Swapping residues in a minibinder against a DUF4440 protein

The target is a DUF4440 domain-containing protein from Actinomycetes.

Target sequence: MTYPDTEQNADRETTDERLVRHLVAEMYATVSGPAGPRDWARDREVLHPDCRLMRVRRTESGPPQVEVLTLDGFIEAVTPLLDSTDLYEIETSSEVRLFGAVGHVWSTYDGKSSPDDAEPNFRGVNSIQVARDPDGRWWIRSMLWDNEYT

Starting binder sequence: GKTEEEKQAELLAAIIAELGDDLDEAVARVLDRYPLGMSVNILKNLLKYVAYKKAKGKRVTADDIEFFANYMGVPPREIVEERERRRRRGQ

In silico complex, binder last:
């Protein structure tokens, strides 16, 4: 006998799903804003100290490659860009899948020069691994992303 | 008013001027590959990024411009041209 709770639970967001969505929202919020220094302490609250940030990189020749960065490496790489330009990364959808202490978020986003712009400058996909520590705290453990040409 | 293309051309000229002595063969190749795919907003940001690095006493390299273009999801010239070819064939 299938209980109605199973279908109702499938339609409802769990507490852990809300916590995980919050981590991802904080991550996008940290990189977003007018030209200027970001408050990277916010990222350190949601990205595990051992996290890996992996981006698809394209060059003139050869197939796309994946560059792997620590959080400090990422901060160093993007600071000249974020200090000098207005950039808003705005999540447009997310699919959260959790099993025990393991999770994945398939997150899509728009990149804009102003949050009020009707059309984005670019779109992207962020494939995000999350995990819950023994104390119950969820962390982003890795992000792998690519930007869609617009 | 100016057309989108006229604004883009003006911004690219400003970027080239800002690069100055950093405009070597590798930088020129990258600037040829990406500007067709850059909106006016993206080109304004590229100018600011180049100006920022120059103001810090840093050299702007081809890798810097490719990093910028990749981060901003800019299609390279060959992708833009392939999309135009497919559109024409769809007729």
């Amino acid at each position: 006998m299938t209980y109605p709770d199973t279908e109702q639970n499938a339609d409802r967001e769990t507490t852990d799903e809300r916590l995980v969505r919050h981590l991802v929202a904080e991550m996008y919020a940290t990189v977003s804003g007018p030209a200027g220094p970001r408050d990277w302490a916010r990222d350190r609250e949601v990205l595990h100290p051992d996290c890996r940030l992996m981006r698809v990189r394209r060059t003139e020749s050869g197939p796309p490659q994946v560059e792997v960065l620590t959080l400090d490496g990422f901060i160093e790489a993007v600071t000249p860009l974020l200090d000098s330009t207005d950039l808003y990364e705005i999540e447009t959808s997310s699919e959260v899948r959790l099993f025990g202490a393991v999770g994945h978020v398939w997150s899509t986003y728009d990149g804009k020069s102003s949050p009020d712009d009707a059309e984005p400058n670019f779109r992207g996909v962020n494939s995000i691994q999350v995990a819950r520590d023994p104390d119950g705290r969820w962390w982003i453990r890795s992000m792998l992303w690519d930007n869609e040409y617009t | 008013g100016k057309t989108e293309e006229e604004k883009q051309a003006e911004l690219l000229a400003a970027i080239i001027a800002e690069l100055g002595d950093d405009l070597d063969e590798a930088v020129a190749r990258v600037l040829d590959r990406y500007p067709l795919g850059m909106s006016v907003n993206i080109l304004k940001n590229l100018l600011k990024y180049v100006a920022y690095k120059k103001a810090k006493g840093k050299r702007v390299t081809a890798d810097d411009i490719e990093f910028f273009a990749n981060y901003m999801g800019v299609p390279p010239r060959e992708i833009v041209e392939e999309r135009e070819r497919r559109r024409r064939r769809g007729q």

All structures and binding effects here are computed rather than measured, and they may be mistaken.

What happens with glutamine in place of the binder's Asn70?

Result: Predicted binding is weaker, so the starting design remains the parent sequence. Like asparagine, glutamine touches target Arg58 and hydrogen-bonds to its backbone from helix 4. It also reaches target Arg57, but binder Glu66 loses contact with target Thr59. The extra length may disturb the fit along this target loop.

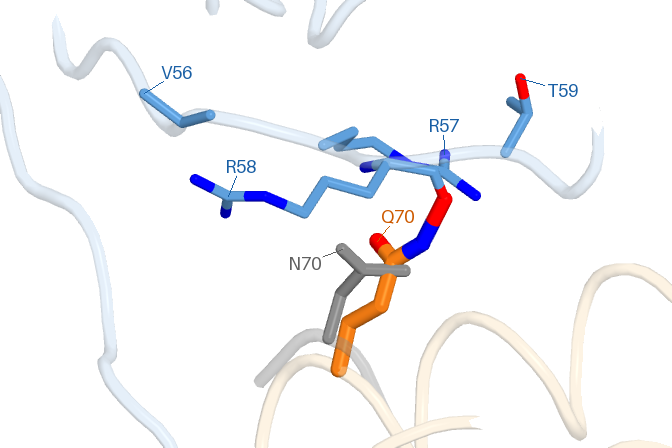
Glutamine (orange) in place of Asn70 (gray), with target Val56, Arg57, Arg58 and Thr59 in blue. Only one of the repeated predictions is pictured each time, with dashes for its possible hydrogen bonds; a bond that most other predictions lack is treated as absent in the text.

How does the binder fare with lysines in place of Met72 in helix 4 and Arg83 in helix 5?

Result: The pair is predicted to be very damaging and is dropped. Met72 lies against target Leu81 and Phe122, whereas Lys72 hydrogen-bonds to target Thr85 and Ser113. Arg83 rests on target Tyr149, whereas Lys83 only grazes target Thr150. Binder Asp63 also loses its salt bridge to target Arg57. Giving up methionine's hydrophobic contacts is a plausible cost, though neither swap is tested alone.

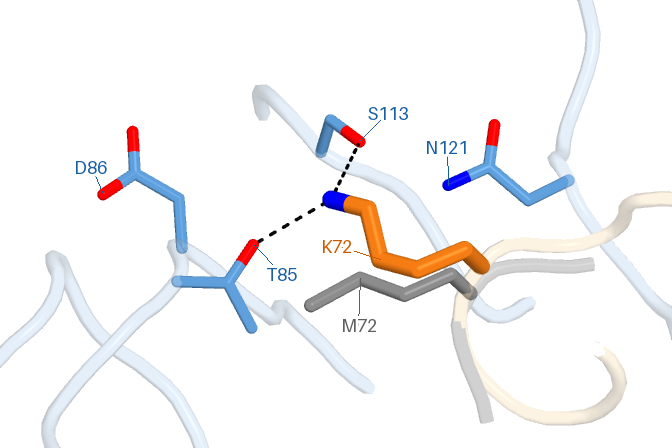
Lysine in place of Met72, with the old binder laid onto the new pose, and target Thr85, Asp86, Ser113 and Asn121.

What does asparagine in place of Ile42 do in the binder's helix 3?

Result: The candidate comes out far behind in the prediction and is set aside. Ile42 touches target Asn121, but the variant cannot be placed reliably on the target, so its contacts offer no explanation. Asparagine is more polar and less suited to a helix, and either property could matter.

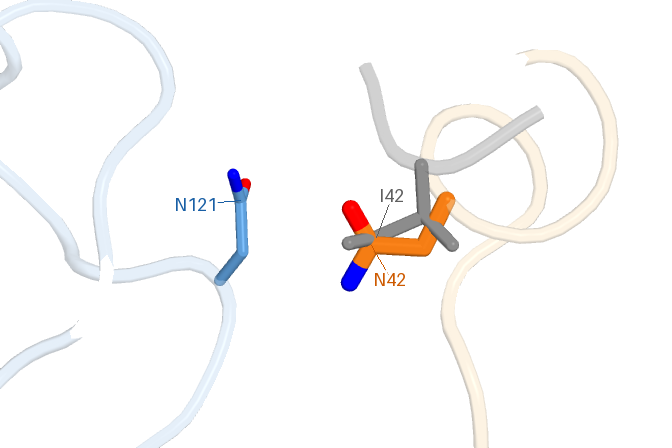
Asparagine in place of Ile42, laid onto the parent's pose, with target Asn121.

What about phenylalanine in place of Tyr71 in the binder's helix 4?

Result: Predicted binding is much weaker, and tyrosine stays. Tyr71 nestles among target Val78, Leu81 and Leu87, with hydrogen bonds from its side chain to target Glu89 and from its backbone to target Asn147. Phenylalanine lacks the hydroxyl needed for the Glu89 bond, but with no dependable model of this complex, the cause of the decline remains open.

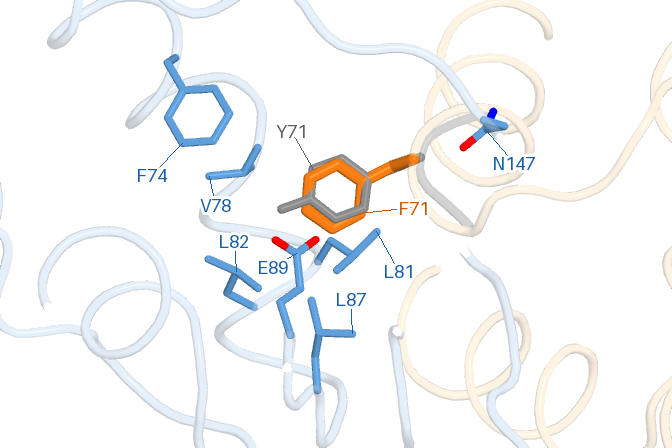
Phenylalanine in place of Tyr71, with target residues including Val78, Leu81, Leu87, Glu89 and Asn147.

How does the binder respond to aspartate in place of Asn45 in helix 3 and glutamate in place of Ile79 in helix 5?

Result: The pair is predicted to strengthen binding greatly, and this candidate becomes the parent sequence. Asp45 touches target Thr85, as asparagine does. Ile79 leans on target Tyr149, whereas Glu79 lies against target Arg58 and forms a salt bridge with it. Binder Tyr34 gains a hydrogen bond to that arginine's backbone, binder Asn41 gains one to target Asn121, and binder Tyr71 reaches target Phe122. Binder Arg33, Ile42 and Asp63 lose their respective interactions with target Thr59, Asn121 and Arg57. The new charge pair is an appealing explanation, but the credit cannot be divided between the swaps.

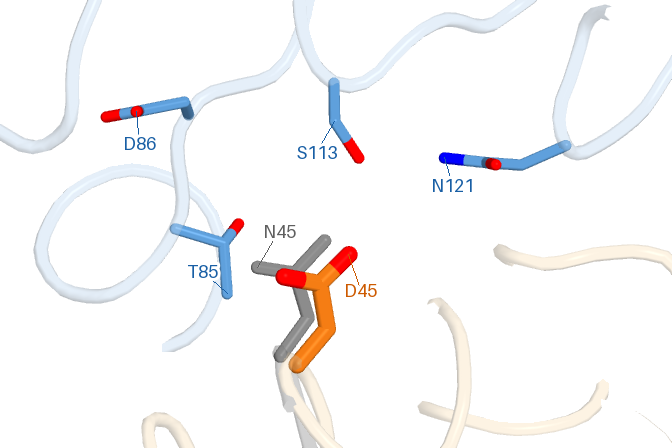
Aspartate in place of Asn45, with target Thr85, Asp86, Ser113 and Asn121.

What follows from glutamate in place of Asp63 and glutamine in place of Asn70, both in the binder's helix 4?

Result: The predicted effect is negative, and neither swap is kept. Asp63 only brushes target Arg57 in the parent, and Glu63 finds no lasting partner. Gln70 holds on to target Arg58 and adds Arg57. Elsewhere, binder Arg29 loses its packing against target Glu60, binder Asn41 its hydrogen bond to target Asn121, and binder Glu66 its contact with target Thr59. These losses may outweigh the gain.

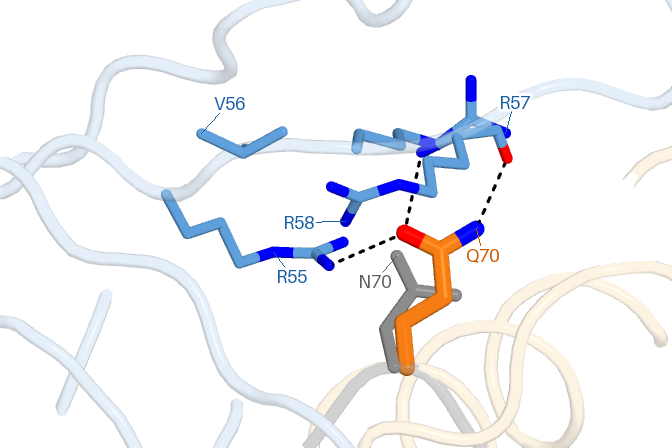
Glutamine in place of Asn70, with target Arg55, Val56, Arg57 and Arg58.

And glutamine in place of binder Asn70 alone, in the current parent sequence?

Result: This is predicted to weaken binding sharply and is discarded. Gln70 keeps the hydrogen bond to the backbone of target Arg58 but shifts its packing from that residue to Arg57. Binder Arg29, Asn41 and Glu66 suffer the same losses as in the previous candidate, although binder Arg33 and Asp63 regain their bonds to target Thr59 and Arg57. Glutamine again seems to unsettle its neighbours, but the contacts do not explain why the penalty is larger here.

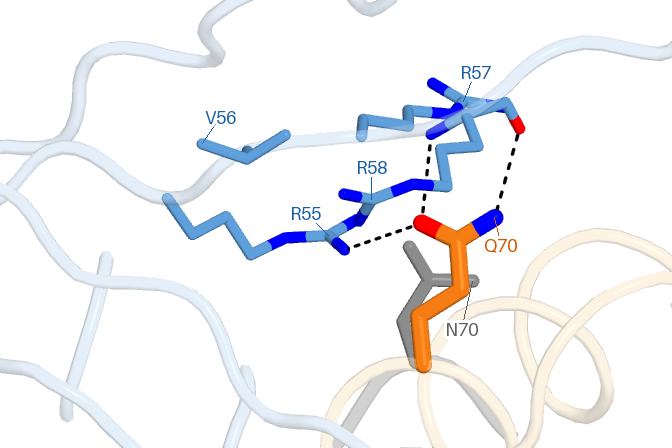
Glutamine in place of Asn70, beside target Arg55 through Arg58.

What is the effect of lysine in place of Arg59, in a binder loop, together with phenylalanine in place of Tyr71?

Result: The pair is predicted to be tolerated, with little change, and the parent sequence stands. Neither residue at binder position 59 engages the target consistently. Phe71 loses the hydrogen bond to target Glu89 but keeps the backbone bond to target Asn147 and the ring contacts with target Val78, Leu81, Leu87 and Phe122. The hydroxyl thus appears dispensable here. The contrast with the earlier phenylalanine candidate could reflect either the changed parent or the accompanying lysine.

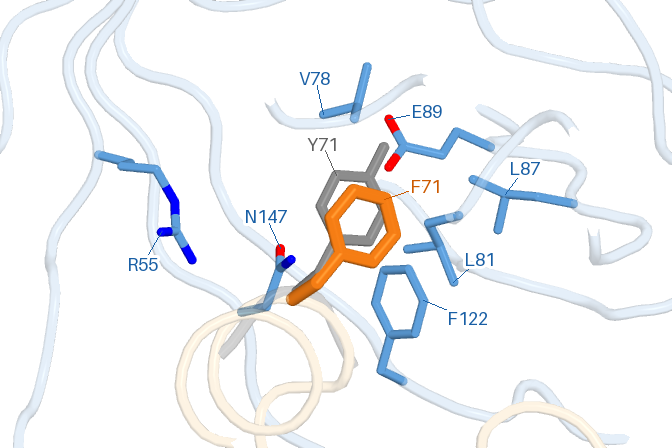
Phenylalanine in place of Tyr71, with target residues including Val78, Leu81, Leu87, Glu89 and Phe122.

How does the binder do with arginine in place of Lys53 in helix 3 and proline in place of Glu66 in helix 4?

Result: The predicted effect is strongly negative, so both swaps are dropped. Arg53, like lysine, only skims target Pro80. Glu66 touches target Thr59 and hydrogen-bonds to the backbone of target Glu60, despite their like charges, and Pro66 does neither. Binder Arg29 also loses packing against Glu60. Proline tends to disrupt helices, making it the likelier cause, though it is not tested separately.

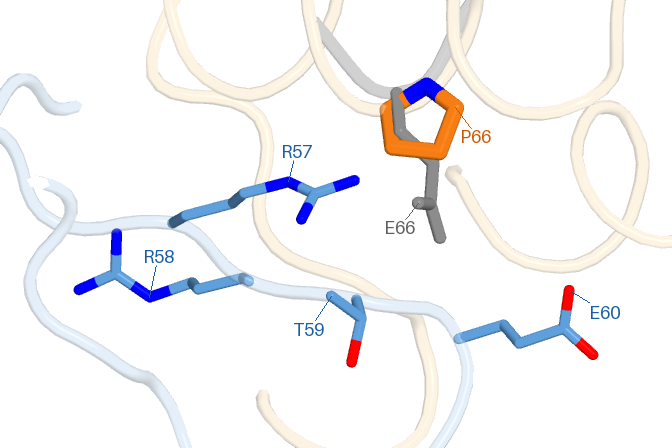
Proline in place of Glu66, with target Arg57, Arg58, Thr59 and Glu60.

What if the binder has histidine in place of Tyr49 in helix 3 and proline in place of Val74 in a loop?

Result: The candidate falls far behind in the prediction and is not retained. In the parent, Tyr49 covers target Pro80 and Leu81, and Val74 meets target Tyr149. The variant has no trustworthy bound arrangement. A smaller, more polar ring or a stiffened loop could be responsible.

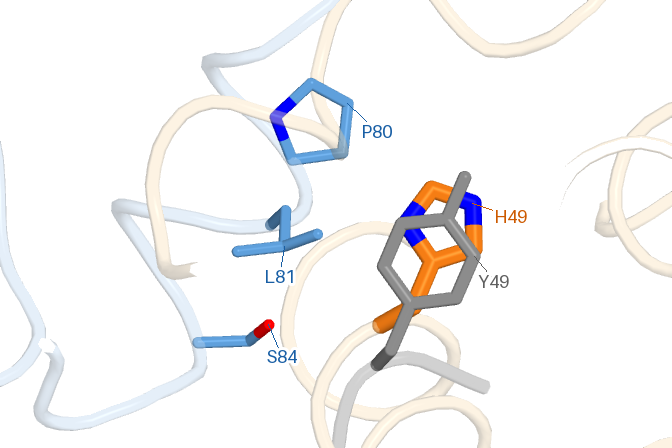
Histidine in place of Tyr49, laid onto the parent's pose, with target Pro80, Leu81 and Ser84.

What does aspartate in place of binder Asn70 do?

Result: It is predicted to weaken binding, and asparagine stays. Asp70 still hydrogen-bonds to the backbone of target Arg58 but no longer lies snugly against that residue. Binder Tyr34 and Asn41 lose their hydrogen bonds to the target, binder Arg33 and Asp63 recover their starting interactions, and binder Tyr71 trades target Phe122 for Phe74. A negative charge near an arginine is apparently not enough: no salt bridge forms from this position.

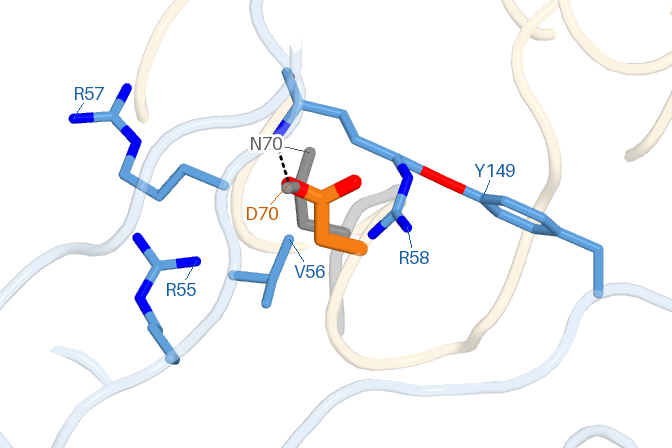
Aspartate in place of Asn70, with target Arg55 through Arg58 and Tyr149.

How does asparagine in place of Phe68, in the binder's helix 4, compare?

Result: The swap is predicted to be highly damaging and is left out. Phe68 sits against target Leu81, which asparagine scarcely reaches. A small polar group probably cannot replace the ring's hydrophobic surface.

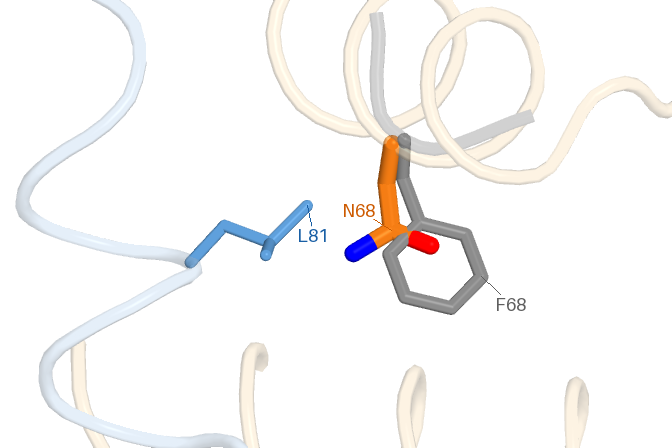
Asparagine in place of Phe68, with target Leu81.

What comes of leucine in place of Gly73, in the loop after the binder's helix 4?

Result: Predicted binding is far weaker, so glycine remains. Gly73 shares a backbone-to-backbone hydrogen bond with target Tyr149. The variant's placement is too uncertain to read contacts from, but this turn may need glycine's small size or its unusual range of backbone angles.

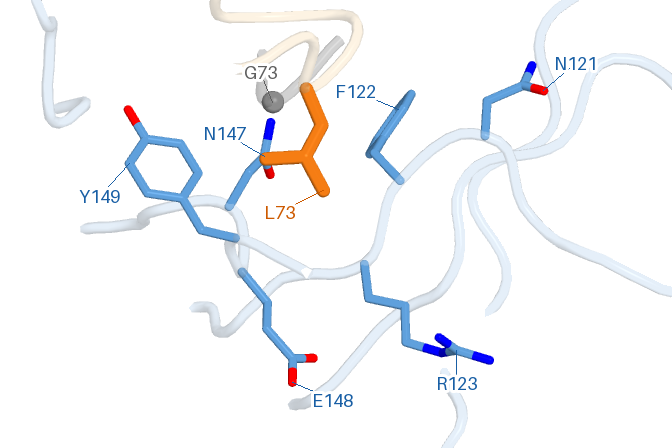
Leucine in place of Gly73, with target Asn121 through Arg123 and Asn147 through Tyr149.

What happens with methionine in place of Lys48 and valine in place of Tyr52, both in the binder's helix 3?

Result: The pair is predicted to weaken binding greatly and is set aside. Met48 preserves lysine's contact with target Ser84. Tyr52 spans target Pro80, Asp83 and Ser84 and hydrogen-bonds to Asp83, whereas valine reaches only Ser84. Binder Lys56 gains a salt bridge to target Asp83. Losing the tyrosine's broad coverage is the likelier cost, although methionine may contribute.

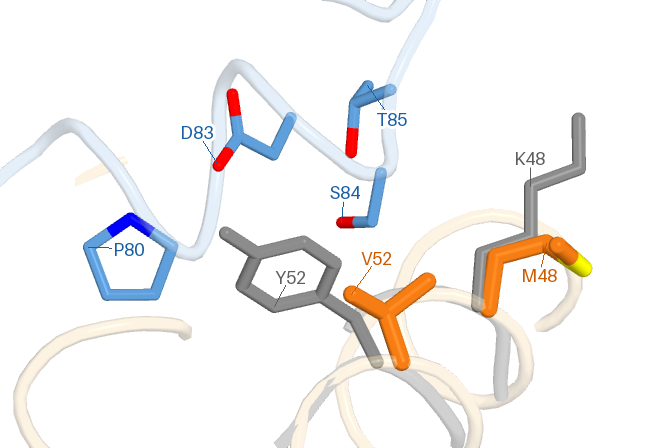
Valine in place of Tyr52 and methionine in place of Lys48, with target Pro80, Asp83, Ser84 and Thr85.

What about leucine in place of Lys53 in the binder's helix 3?

Result: The swap is predicted to be advantageous, and the candidate becomes the parent sequence. Lysine makes only glancing contact with target Pro80, while leucine settles against it. A branched hydrocarbon side chain probably suits proline's nonpolar ring better than a flexible, charged one.

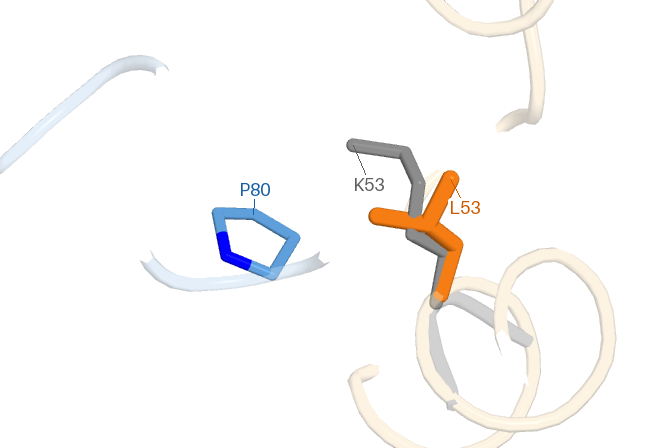
Leucine in place of Lys53, with target Pro80.

What does methionine in place of Gly1 do at the binder's amino terminus?

Result: Predicted binding is about the same, and the parent sequence is kept. Neither residue stays in touch with the target, which probably explains the neutral outcome.

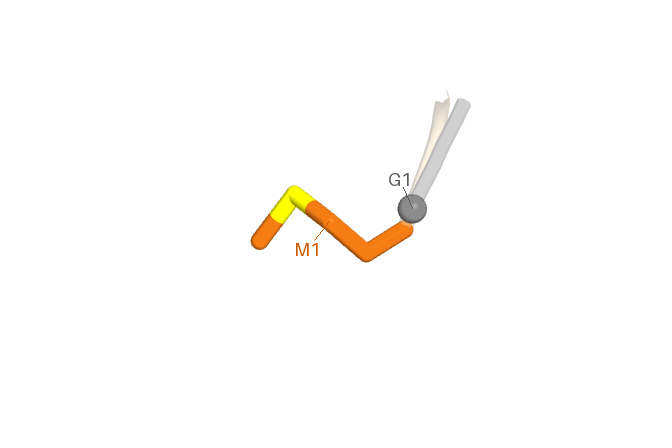
Methionine in place of Gly1, with no target residue close enough to be drawn.

The best design overall carries aspartate in place of Asn45, leucine in place of Lys53 and glutamate in place of Ile79. It comes out far ahead of the start in the prediction, and its interface is modelled with confidence.

Final binder sequence: GKTEEEKQAELLAAIIAELGDDLDEAVARVLDRYPLGMSVNILKDLLKYVAYLKAKGKRVTADDIEFFANYMGVPPREEVEERERRRRRGQ

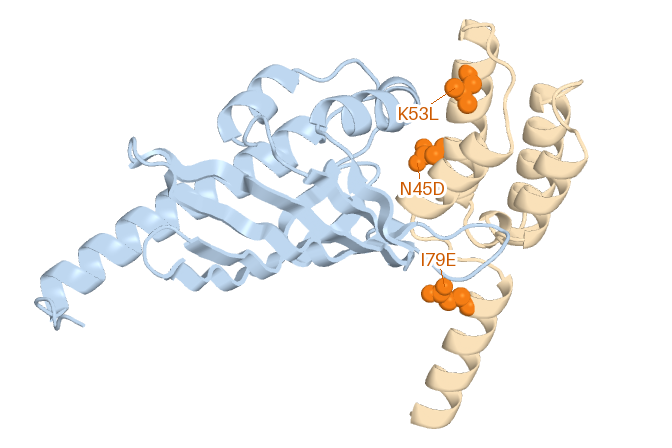
The whole final complex, with the target pale blue, the binder pale orange and the side chains that differ from the start as orange spheres.

The predictions favor a binder that covers the target's Val78, Pro80, Leu81, Leu87 and Phe122 with aromatic and hydrophobic side chains. Binder Tyr49, Tyr52 and Leu53 supply these from helix 3, and Phe67, Phe68, Tyr71 and Met72 from helix 4. Tyrosine is the safer choice at binder position 71, since phenylalanine is tolerated in one setting and very damaging in another.

Along the target loop from Arg58 to Glu60, they favor polar groups that reach the backbone, notably binder Glu66 and Asn70, with asparagine preferred to both glutamine and aspartate. Binder Asp45 and Glu79 are favored as a pair, the first beside target Thr85 and the second salt-bridged to target Arg58.

The predictions also favor keeping binder Ile42 and Gly73, and avoiding a small polar residue at position 68. On the less certain evidence of paired swaps, they disfavor lysine at binder position 72, proline at 66 or 74, and smaller replacements for the tyrosines at 49 and 52.